Interviewer: The target is a bacterial CsbD-like domain-containing protein, and the site is a largely helical surface mixing charged and nonpolar side chains.

The target sequence is: MDWNRVEGNWKQIKGKVKEQWGKLTDDDLDVIAGKRDQLEGKIQERYGLEKDRAKRDVDDWYGRQQWLD

The starting nanobody is: QVQLVESGGGLVQAGGSLRLSCAASGRTDGPLSMGWYRQAPGKQRELVAAIDPVGDTKYGDFVKGRFTISRGNAKNTVYLQMNSLSVEDTAVYYCAASDHIVPLRVEVRPSYFDYWGQGTQVTVSS

Folding the sequences together gives this model.
């Protein structure tokens, strides 16, 4: 996983993130700003998930986005 | 690993109702994304209903308000209340679940689900 590609392309990717996690608001996406730990924190907050579960959801999503490599 | 067991299928007359149940067992870290698919002979598996960990739902277009997915008091038990059944509803109904949040704002593809039940037959007679 190379999260730097997500962070460096956040403007193009944040729409896909909002599509995956529909509870995230536009303000949430601005706070996240492509940072993995911020994304995980907002998923925990909006979905009521534990830390390890949110990490696994992000890993799964990233794996489905293999065209970003 | 998660195991899914469906129940509640059977033979019902057209216009009747059935309630399907699906219980998930095994290790989980809270509510799963869960759903129901159906498959009639010679047809592709199609979405009936899905529910995500926070209770948001999506239904297949053919459902048209006749069916309702709900989550039971146990976090990983779901129900499908099926009303106004017709012969076109005859199919094997499969419970599906994912350890991950399944996106509901797009087509809810079977590939989003990691775990599948064995299926329960619903037969609607005229």
């Amino acid at each position: 996983m190379d999260w730097n590609r997500v962070e460096g392309n956040w403007k193009q990717i944040k729409g896909k993130v909002k599509e995956q996690w529909g509870k995230l608001t536009d303000d949430d996406l601005d706070v996240i700003a492509g940072k993995r730990d911020q994304l995980e924190g907002k998923i925990q907050e909006r979905y009521g998930l534990e830390k390890d579960r949110a990490k696994r959801d992000v890993d799964d999503w990233y794996g489905r986005q293999q065209w970003l490599d | 690993q998660v195991q899914l067991v469906e129940s509640g299928g059977g033979l019902v007359q057209a216009g009747g109702s059935l309630r399907l149940s699906c219980a998930a067992s095994g290790r989980t870290d809270g509510p799963l994304s869960m759903g129901w698919y159906r498959q009639a002979p010679g047809k592709q598996r199609e979405l009936v209903a899905a529910i995500d960990p926070v209770g948001d739902t999506k239904y297949g277009d053919f459902v048209k308000g006749r069916f309702t997915i709900s989550r039971g008091n146990a976090k990983n038990t779901v129900y499908l209340q099926m009303n106004s059944l017709s012969v076109e509803d005859t199919a094997v109904y499969y419970c599906a679940a994912s350890d991950h949040i399944v996106p509901l704002r797009v087509e809810v593809r079977p590939s989003y689900f990691d775990y599948w039940g064995q299926g329960t037959q619903v037969t609607v007679s005229s």

Designer: Every structure and outcome here is predicted, with no input from binding measurements. Numbering runs sequentially along each chain. Mutated residues are always the binder's, and the partners they touch are the target's.

Interviewer: Classify Asp56Ser+Ile101Val. In CDR2, Asp56 forms a salt bridge with Lys23. In CDR3, Ile101 rests against Tyr47, Leu49 and Asp57, with backbone hydrogen bonds to Gln20 and Asp57.

Designer: Affinity-enhancing, as predicted, so both carry forward. Ser56 hydrogen-bonds to Lys23, while Val101 keeps the backbone bonds and nestles against Trp21 and Tyr47. The binder's Arg105 loses its hydrogen bond to Gly22. Valine may fit those aromatics better, but either mutation could be responsible.

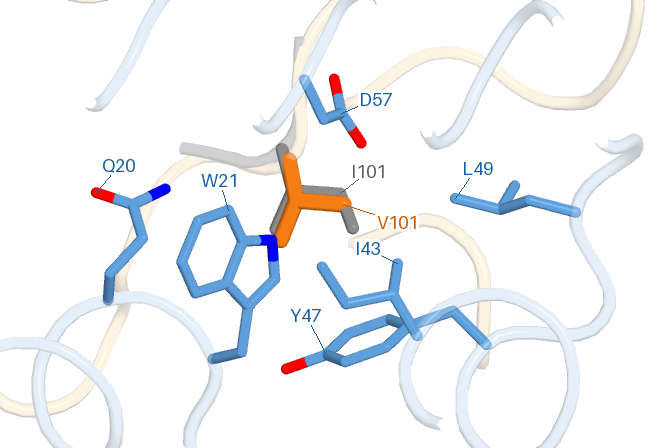
Ile101Val near target Gln20, Trp21, Tyr47 and Asp57, with the old side chain gray, the new orange and target residues blue. Each close-up shows one of several predicted models, with close polar atoms joined by dashes; the text follows the consensus of the predictions, so the two can differ.

Interviewer: Consider Pro31Glu+Val106Tyr. Pro31 in CDR1 bonds to Arg53 through its backbone, and Val106 in CDR3 touches Glu19. What happens to binding?

Designer: It is predicted to drop sharply against the best design so far, our comparison throughout. No reliable binding arrangement emerges, so the cause is unclear.

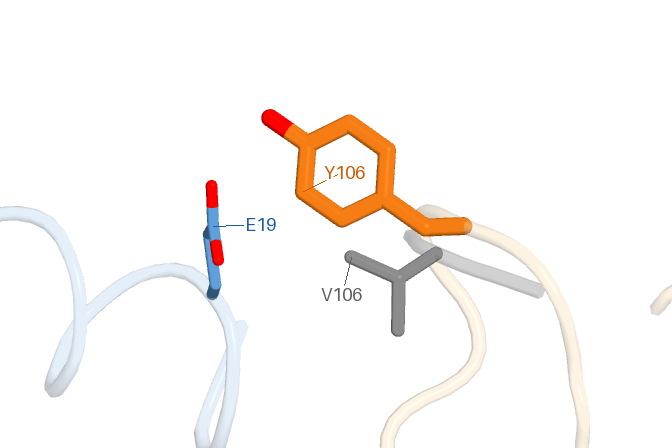
Val106Tyr beside target Glu19, overlaid on the earlier pose.

Interviewer: Does binding rise after Leu32Phe? This CDR1 leucine only grazes Arg53.

Designer: No, predicted binding falls steeply. So faint a contact explains little, though the ring might disturb the loop.

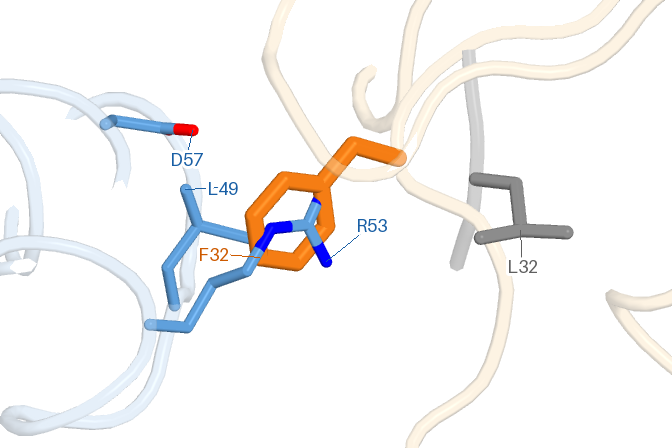
Leu32Phe near target Leu49, Arg53 and Asp57, overlaid on the earlier pose.

Interviewer: Should I prioritize Pro53Gln, where the CDR2 proline brushes Leu49 and Arg53?

Designer: No, expect much weaker binding. Proline restricts the backbone, so it may be holding CDR2 in shape.

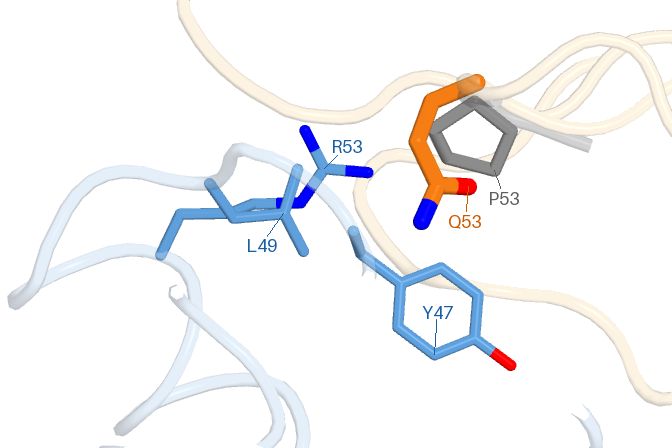
Pro53Gln near target Tyr47, Leu49 and Arg53, overlaid on the earlier pose.

Interviewer: Classify Asp29Tyr+Asp99Lys. Asp29 in CDR1 forms a salt bridge with Arg56, and Asp99 in CDR3 has a backbone bond to Arg53.

Designer: Affinity-reducing in the prediction, with uncertain contacts. Removing the negative charge beside the target's Arg56 may contribute.

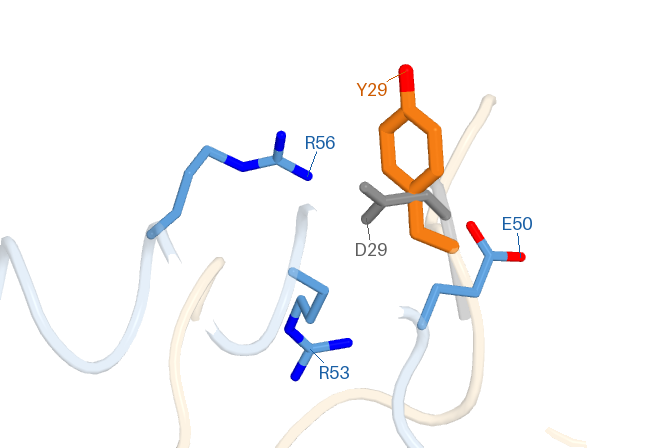
Asp29Tyr near target Glu50, Arg53 and Arg56.

Interviewer: Consider Val54Gln+His100Lys. Val54 in CDR2 lies against Lys23 and Tyr47, and His100 in CDR3 against Asp57 and Asp60. Does this mutant raise, lower or preserve binding?

Designer: It lowers modelled binding. Lysine looks suited to two aspartates, but without a dependable complex I cannot separate its effect from glutamine's.

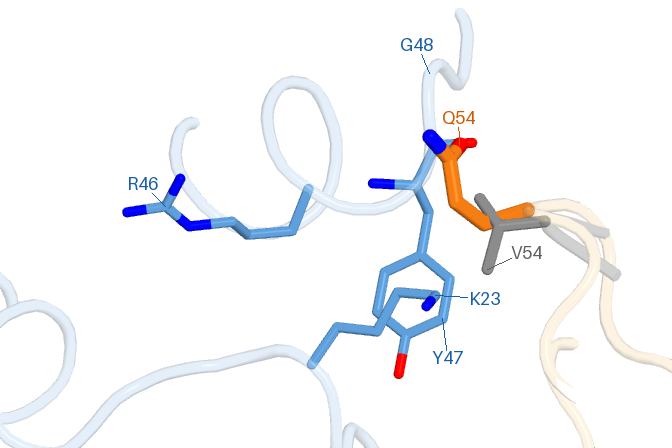
Val54Gln near target Lys23, Arg46 and Tyr47.

Interviewer: Determine whether binding rises after Val101Asn, at the valine touching Trp21 and Tyr47.

Designer: No, computed binding falls a long way. Asparagine is similar in size but polar, which suggests these aromatics need a nonpolar partner.

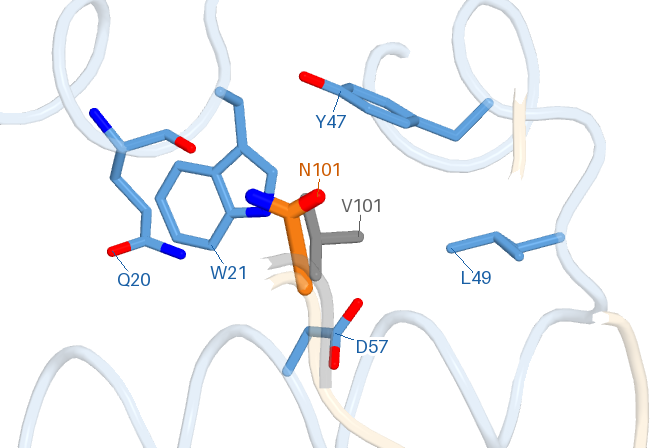
Val101Asn near target Trp21 and Tyr47, overlaid on the earlier pose.

Interviewer: Should I prioritize Val54Ala, shortening the side chain against Lys23 and Tyr47?

Designer: Yes, predicted binding rises, making this the best design so far. Alanine keeps both contacts, and the binder's Pro53 now settles against Tyr47 and Leu49. Less bulk probably lets CDR2 sit closer.

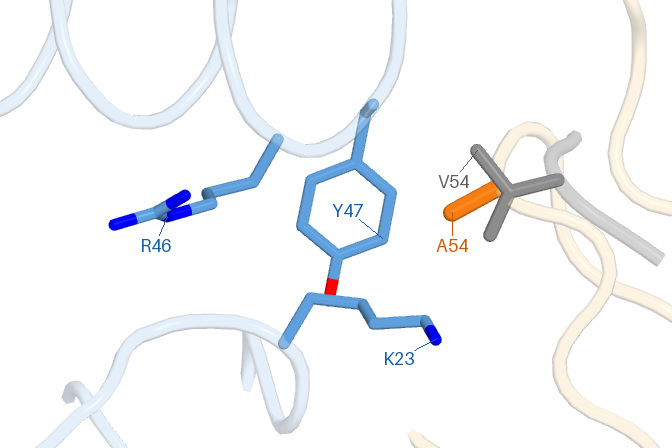
Val54Ala near target Lys23, Arg46 and Tyr47.

Interviewer: Classify Val101His+Val106Lys. Val101 now touches Trp21, Tyr47 and Asp57, and Val106 touches Glu19.

Designer: Predicted to be strongly affinity-reducing. Histidine may be too large or polar for that spot, although lysine could share the blame.

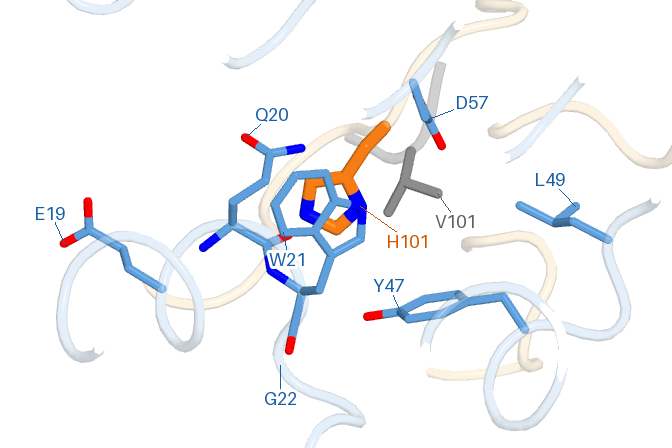
Val101His near target Trp21, Tyr47 and Asp57, overlaid on the earlier pose.

Interviewer: Consider His100Tyr, at the histidine lying against Asp57 and Asp60. Which way does binding go?

Designer: Far down in the model, leaving no trustworthy placement. A larger ring that cannot carry positive charge may suit those acids poorly in this version of the loop.

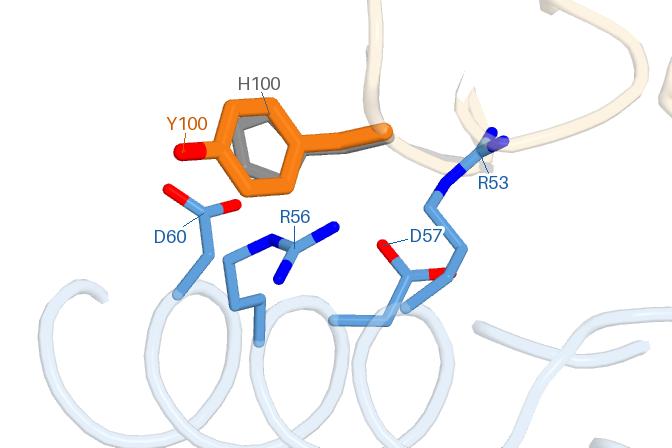
His100Tyr near target Arg56, Asp57 and Asp60, overlaid on the earlier pose.

Interviewer: Does binding rise after Asp52Ser? This CDR2 aspartate leans on Tyr47.

Designer: No, it is predicted to fall heavily. Serine may be too short to keep that contact or support the loop.

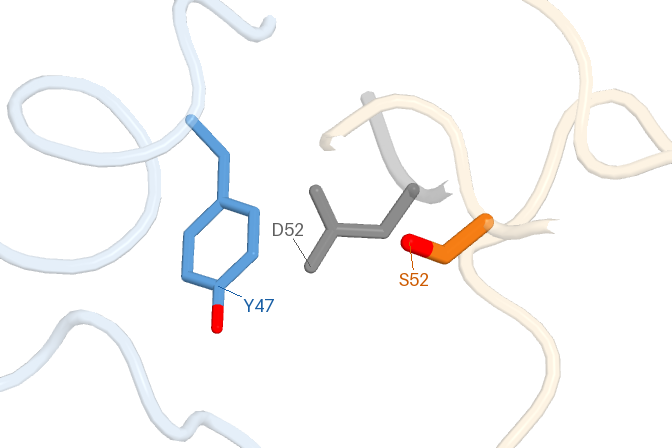
Asp52Ser beside target Tyr47.

Interviewer: Should I prioritize Asp52Tyr+Asp99Gln? Asp52 meets Tyr47, and Asp99's backbone bonds to Arg53.

Designer: No, expected binding is far weaker. That fits a need for aspartate at binder position 52, though the second mutation clouds the inference.

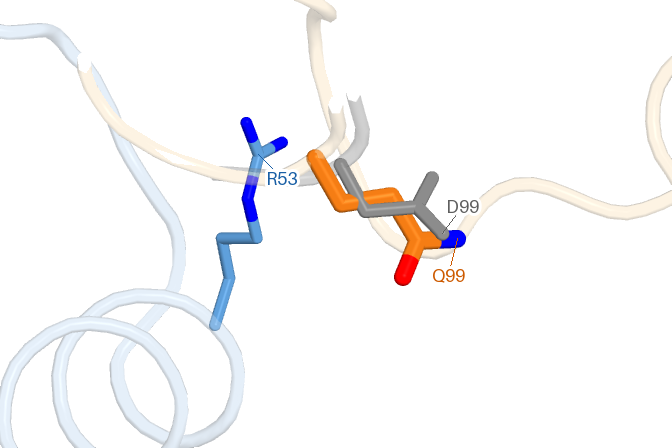
Asp99Gln beside target Arg53, overlaid on the earlier pose.

Interviewer: Classify Val101Ile+Pro103Gly. Val101 sits against Trp21, Tyr47 and Asp57, and Pro103 in CDR3 against Gln20.

Designer: Greatly affinity-reducing, by prediction. The starting design accommodates isoleucine, so I suspect glycine, which removes the proline ring and may loosen CDR3. This pair cannot establish that.

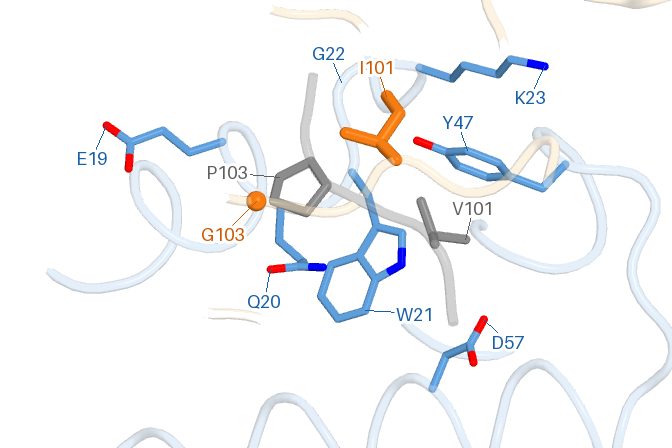
Val101Ile+Pro103Gly near target Gln20, Trp21 and Tyr47.

Interviewer: Consider Asp99Arg+His100Tyr. Asp99 has its backbone bond to Arg53, and His100 touches Asp57 and Asp60. Is binding raised, lowered or preserved?

Designer: Raised in the prediction, and both carry forward. Arg99 keeps the backbone bond, while Tyr100 spans Arg56, Asp57 and Asp60. Since tyrosine alone fares badly, arginine appears to compensate, perhaps by making the loop more positive near the target's acids. Its contacts do not show how.

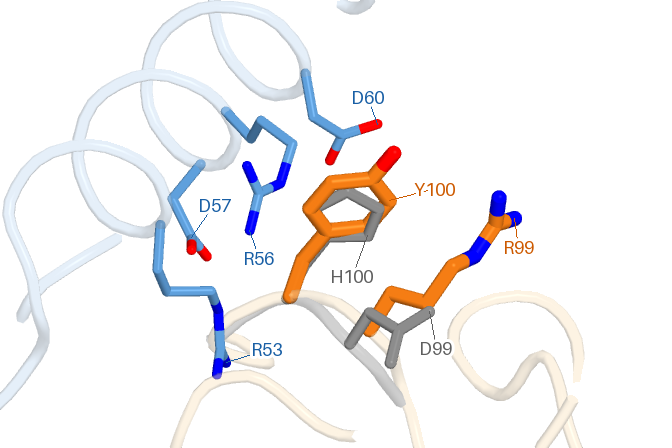
Asp99Arg+His100Tyr near target Arg53, Arg56, Asp57 and Asp60.

Interviewer: Determine whether binding rises after Val101Asn+Pro103Ser. Val101 contacts Trp21 and Tyr47, and Pro103 contacts Gln20.

Designer: No, modelled binding plunges. Asparagine probably mismatches the aromatics again, so serine's own effect is unknown.

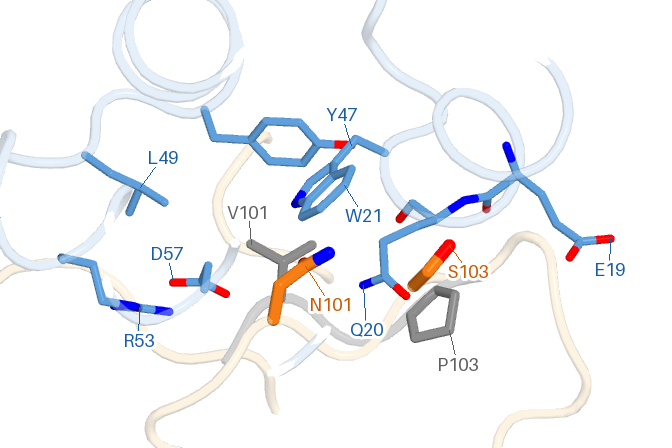
Val101Asn+Pro103Ser near target Gln20, Trp21 and Tyr47, overlaid on the earlier pose.

Interviewer: Should I prioritize Ala54Trp+Val106Lys? Ala54 meets Lys23 and Tyr47, and Val106 meets Glu19.

Designer: No, a large loss of binding is predicted. Tryptophan may crowd a spot that suits alanine, but every mutant replacing Val106 also does poorly.

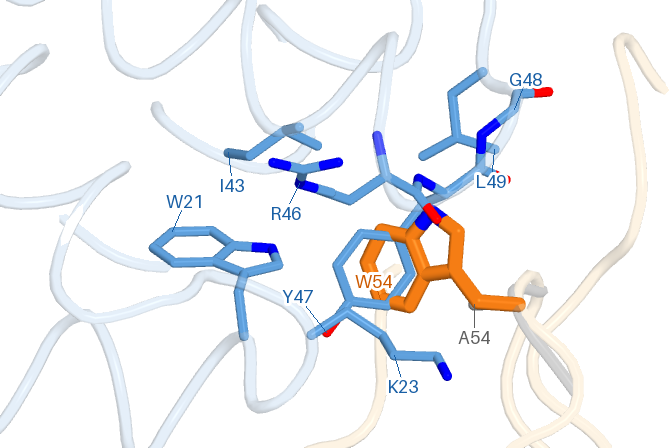
Ala54Trp near target Lys23 and Tyr47, overlaid on the earlier pose.

Interviewer: Classify Gly30Asp+Arg105Lys. Gly30 in CDR1 scarcely reaches Arg53. Arg105 in CDR3 lies near the like-charged Lys18 and rests on Gly22, once more hydrogen-bonding to its backbone.

Designer: Predicted to be affinity-enhancing, so both stay. Asp30 takes over the salt bridge to Arg56 from the binder's Asp29, which also leaves Arg53. Lys105 touches Gly22 without the hydrogen bond, and the binder's Pro53 loses Tyr47. The gain could reflect a better-placed bridge, less repulsion from the target's Lys18, or both.

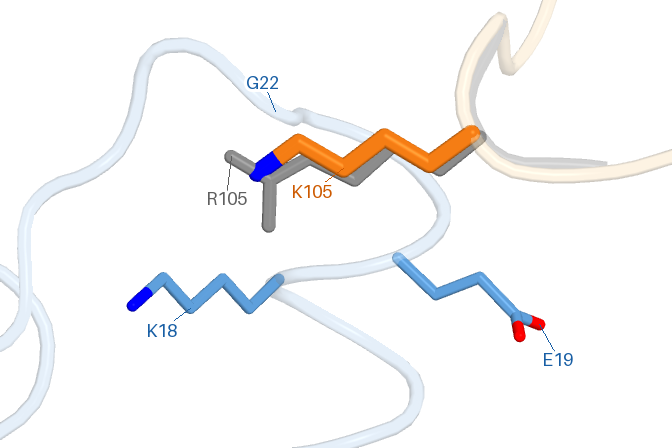
Arg105Lys near target Lys18, Glu19 and Gly22.

Interviewer: Consider Asp30Gln+Pro31Gln. Asp30 pairs with Arg56, while Pro31 touches Leu49 and bonds to Arg53 through its backbone. How does binding respond?

Designer: Computed binding is much lower. Losing the charge, the proline's rigidity or both may unseat CDR1.

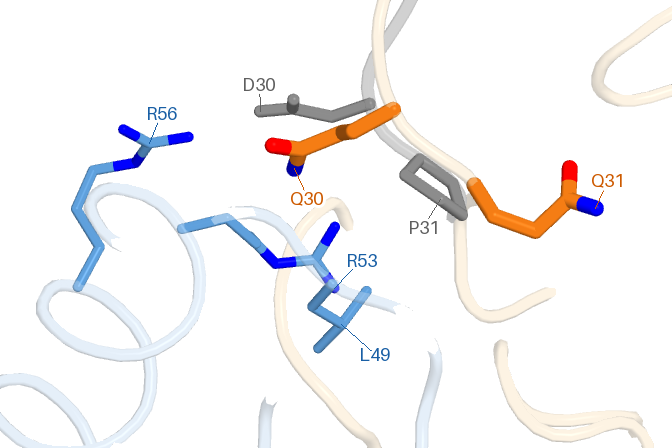
Asp30Gln+Pro31Gln near target Leu49, Arg53 and Arg56, overlaid on the earlier pose.

Interviewer: Does binding rise after Pro53Phe+Tyr100Arg? Pro53 contacts Leu49, and Tyr100 covers Arg56, Asp57 and Asp60.

Designer: No, it falls sharply in the prediction. Phenylalanine may distort CDR2, or arginine may be repelled by the target's Arg56, but no convincing complex decides the matter.

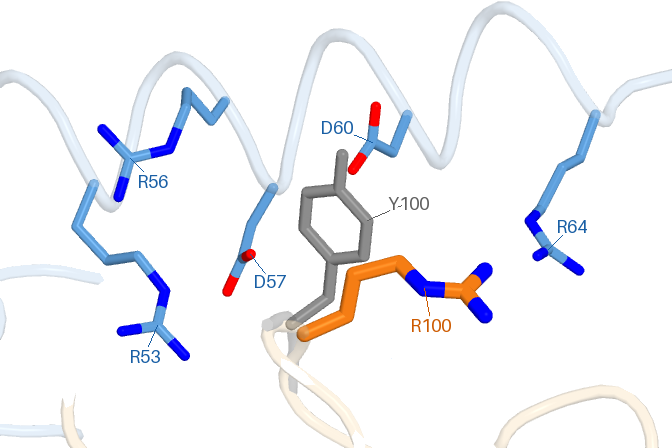
Tyr100Arg near target Arg56, Asp57 and Asp60.

Interviewer: Which design is best overall?

Designer: The one carrying Gly30Asp+Val54Ala+Asp56Ser+Asp99Arg+His100Tyr+Ile101Val+Arg105Lys. It is predicted to bind far better than the start, with a confidently modelled interface.

Its sequence is: QVQLVESGGGLVQAGGSLRLSCAASGRTDDPLSMGWYRQAPGKQRELVAAIDPAGSTKYGDFVKGRFTISRGNAKNTVYLQMNSLSVEDTAVYYCAASRYVVPLKVEVRPSYFDYWGQGTQVTVSS

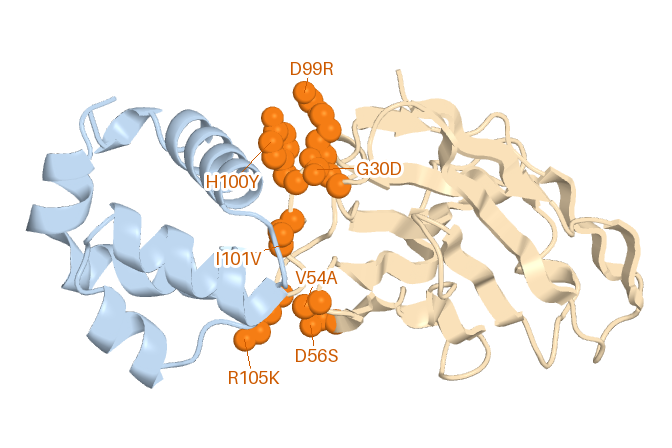
The whole final complex, with the target pale blue, the binder pale orange and side chains that differ from the start as orange spheres.

Interviewer: What does this target want from a binder?

Designer: In CDR3, the predictions favor a compact, nonpolar Val101 against the target's Trp21 and Tyr47, with backbone bonds to Gln20 and Asp57. They favor Tyr100 across Arg56, Asp57 and Asp60 when it comes with Arg99, whose backbone holds Arg53. Further along, Pro103 meets Gln20, Lys105 meets Gly22 and Val106 meets Glu19.

In CDR2, they favor a small Ala54 against Lys23 and Tyr47, Asp52 against Tyr47, and a rigid Pro53 against Leu49. In CDR1, they favor an acid facing the target's Arg56, with Pro31 touching Leu49 and Arg53. The preferences at binder positions 30, 31, 103, 105 and 106 are less certain because they rest on paired mutations.

The predictions argue against a polar residue at binder position 101, bulk at 54, Tyr100 on its own, and replacing Asp52 or the interface prolines. They also favor keeping Leu32, a reminder that a residue with little target contact is not necessarily free to change.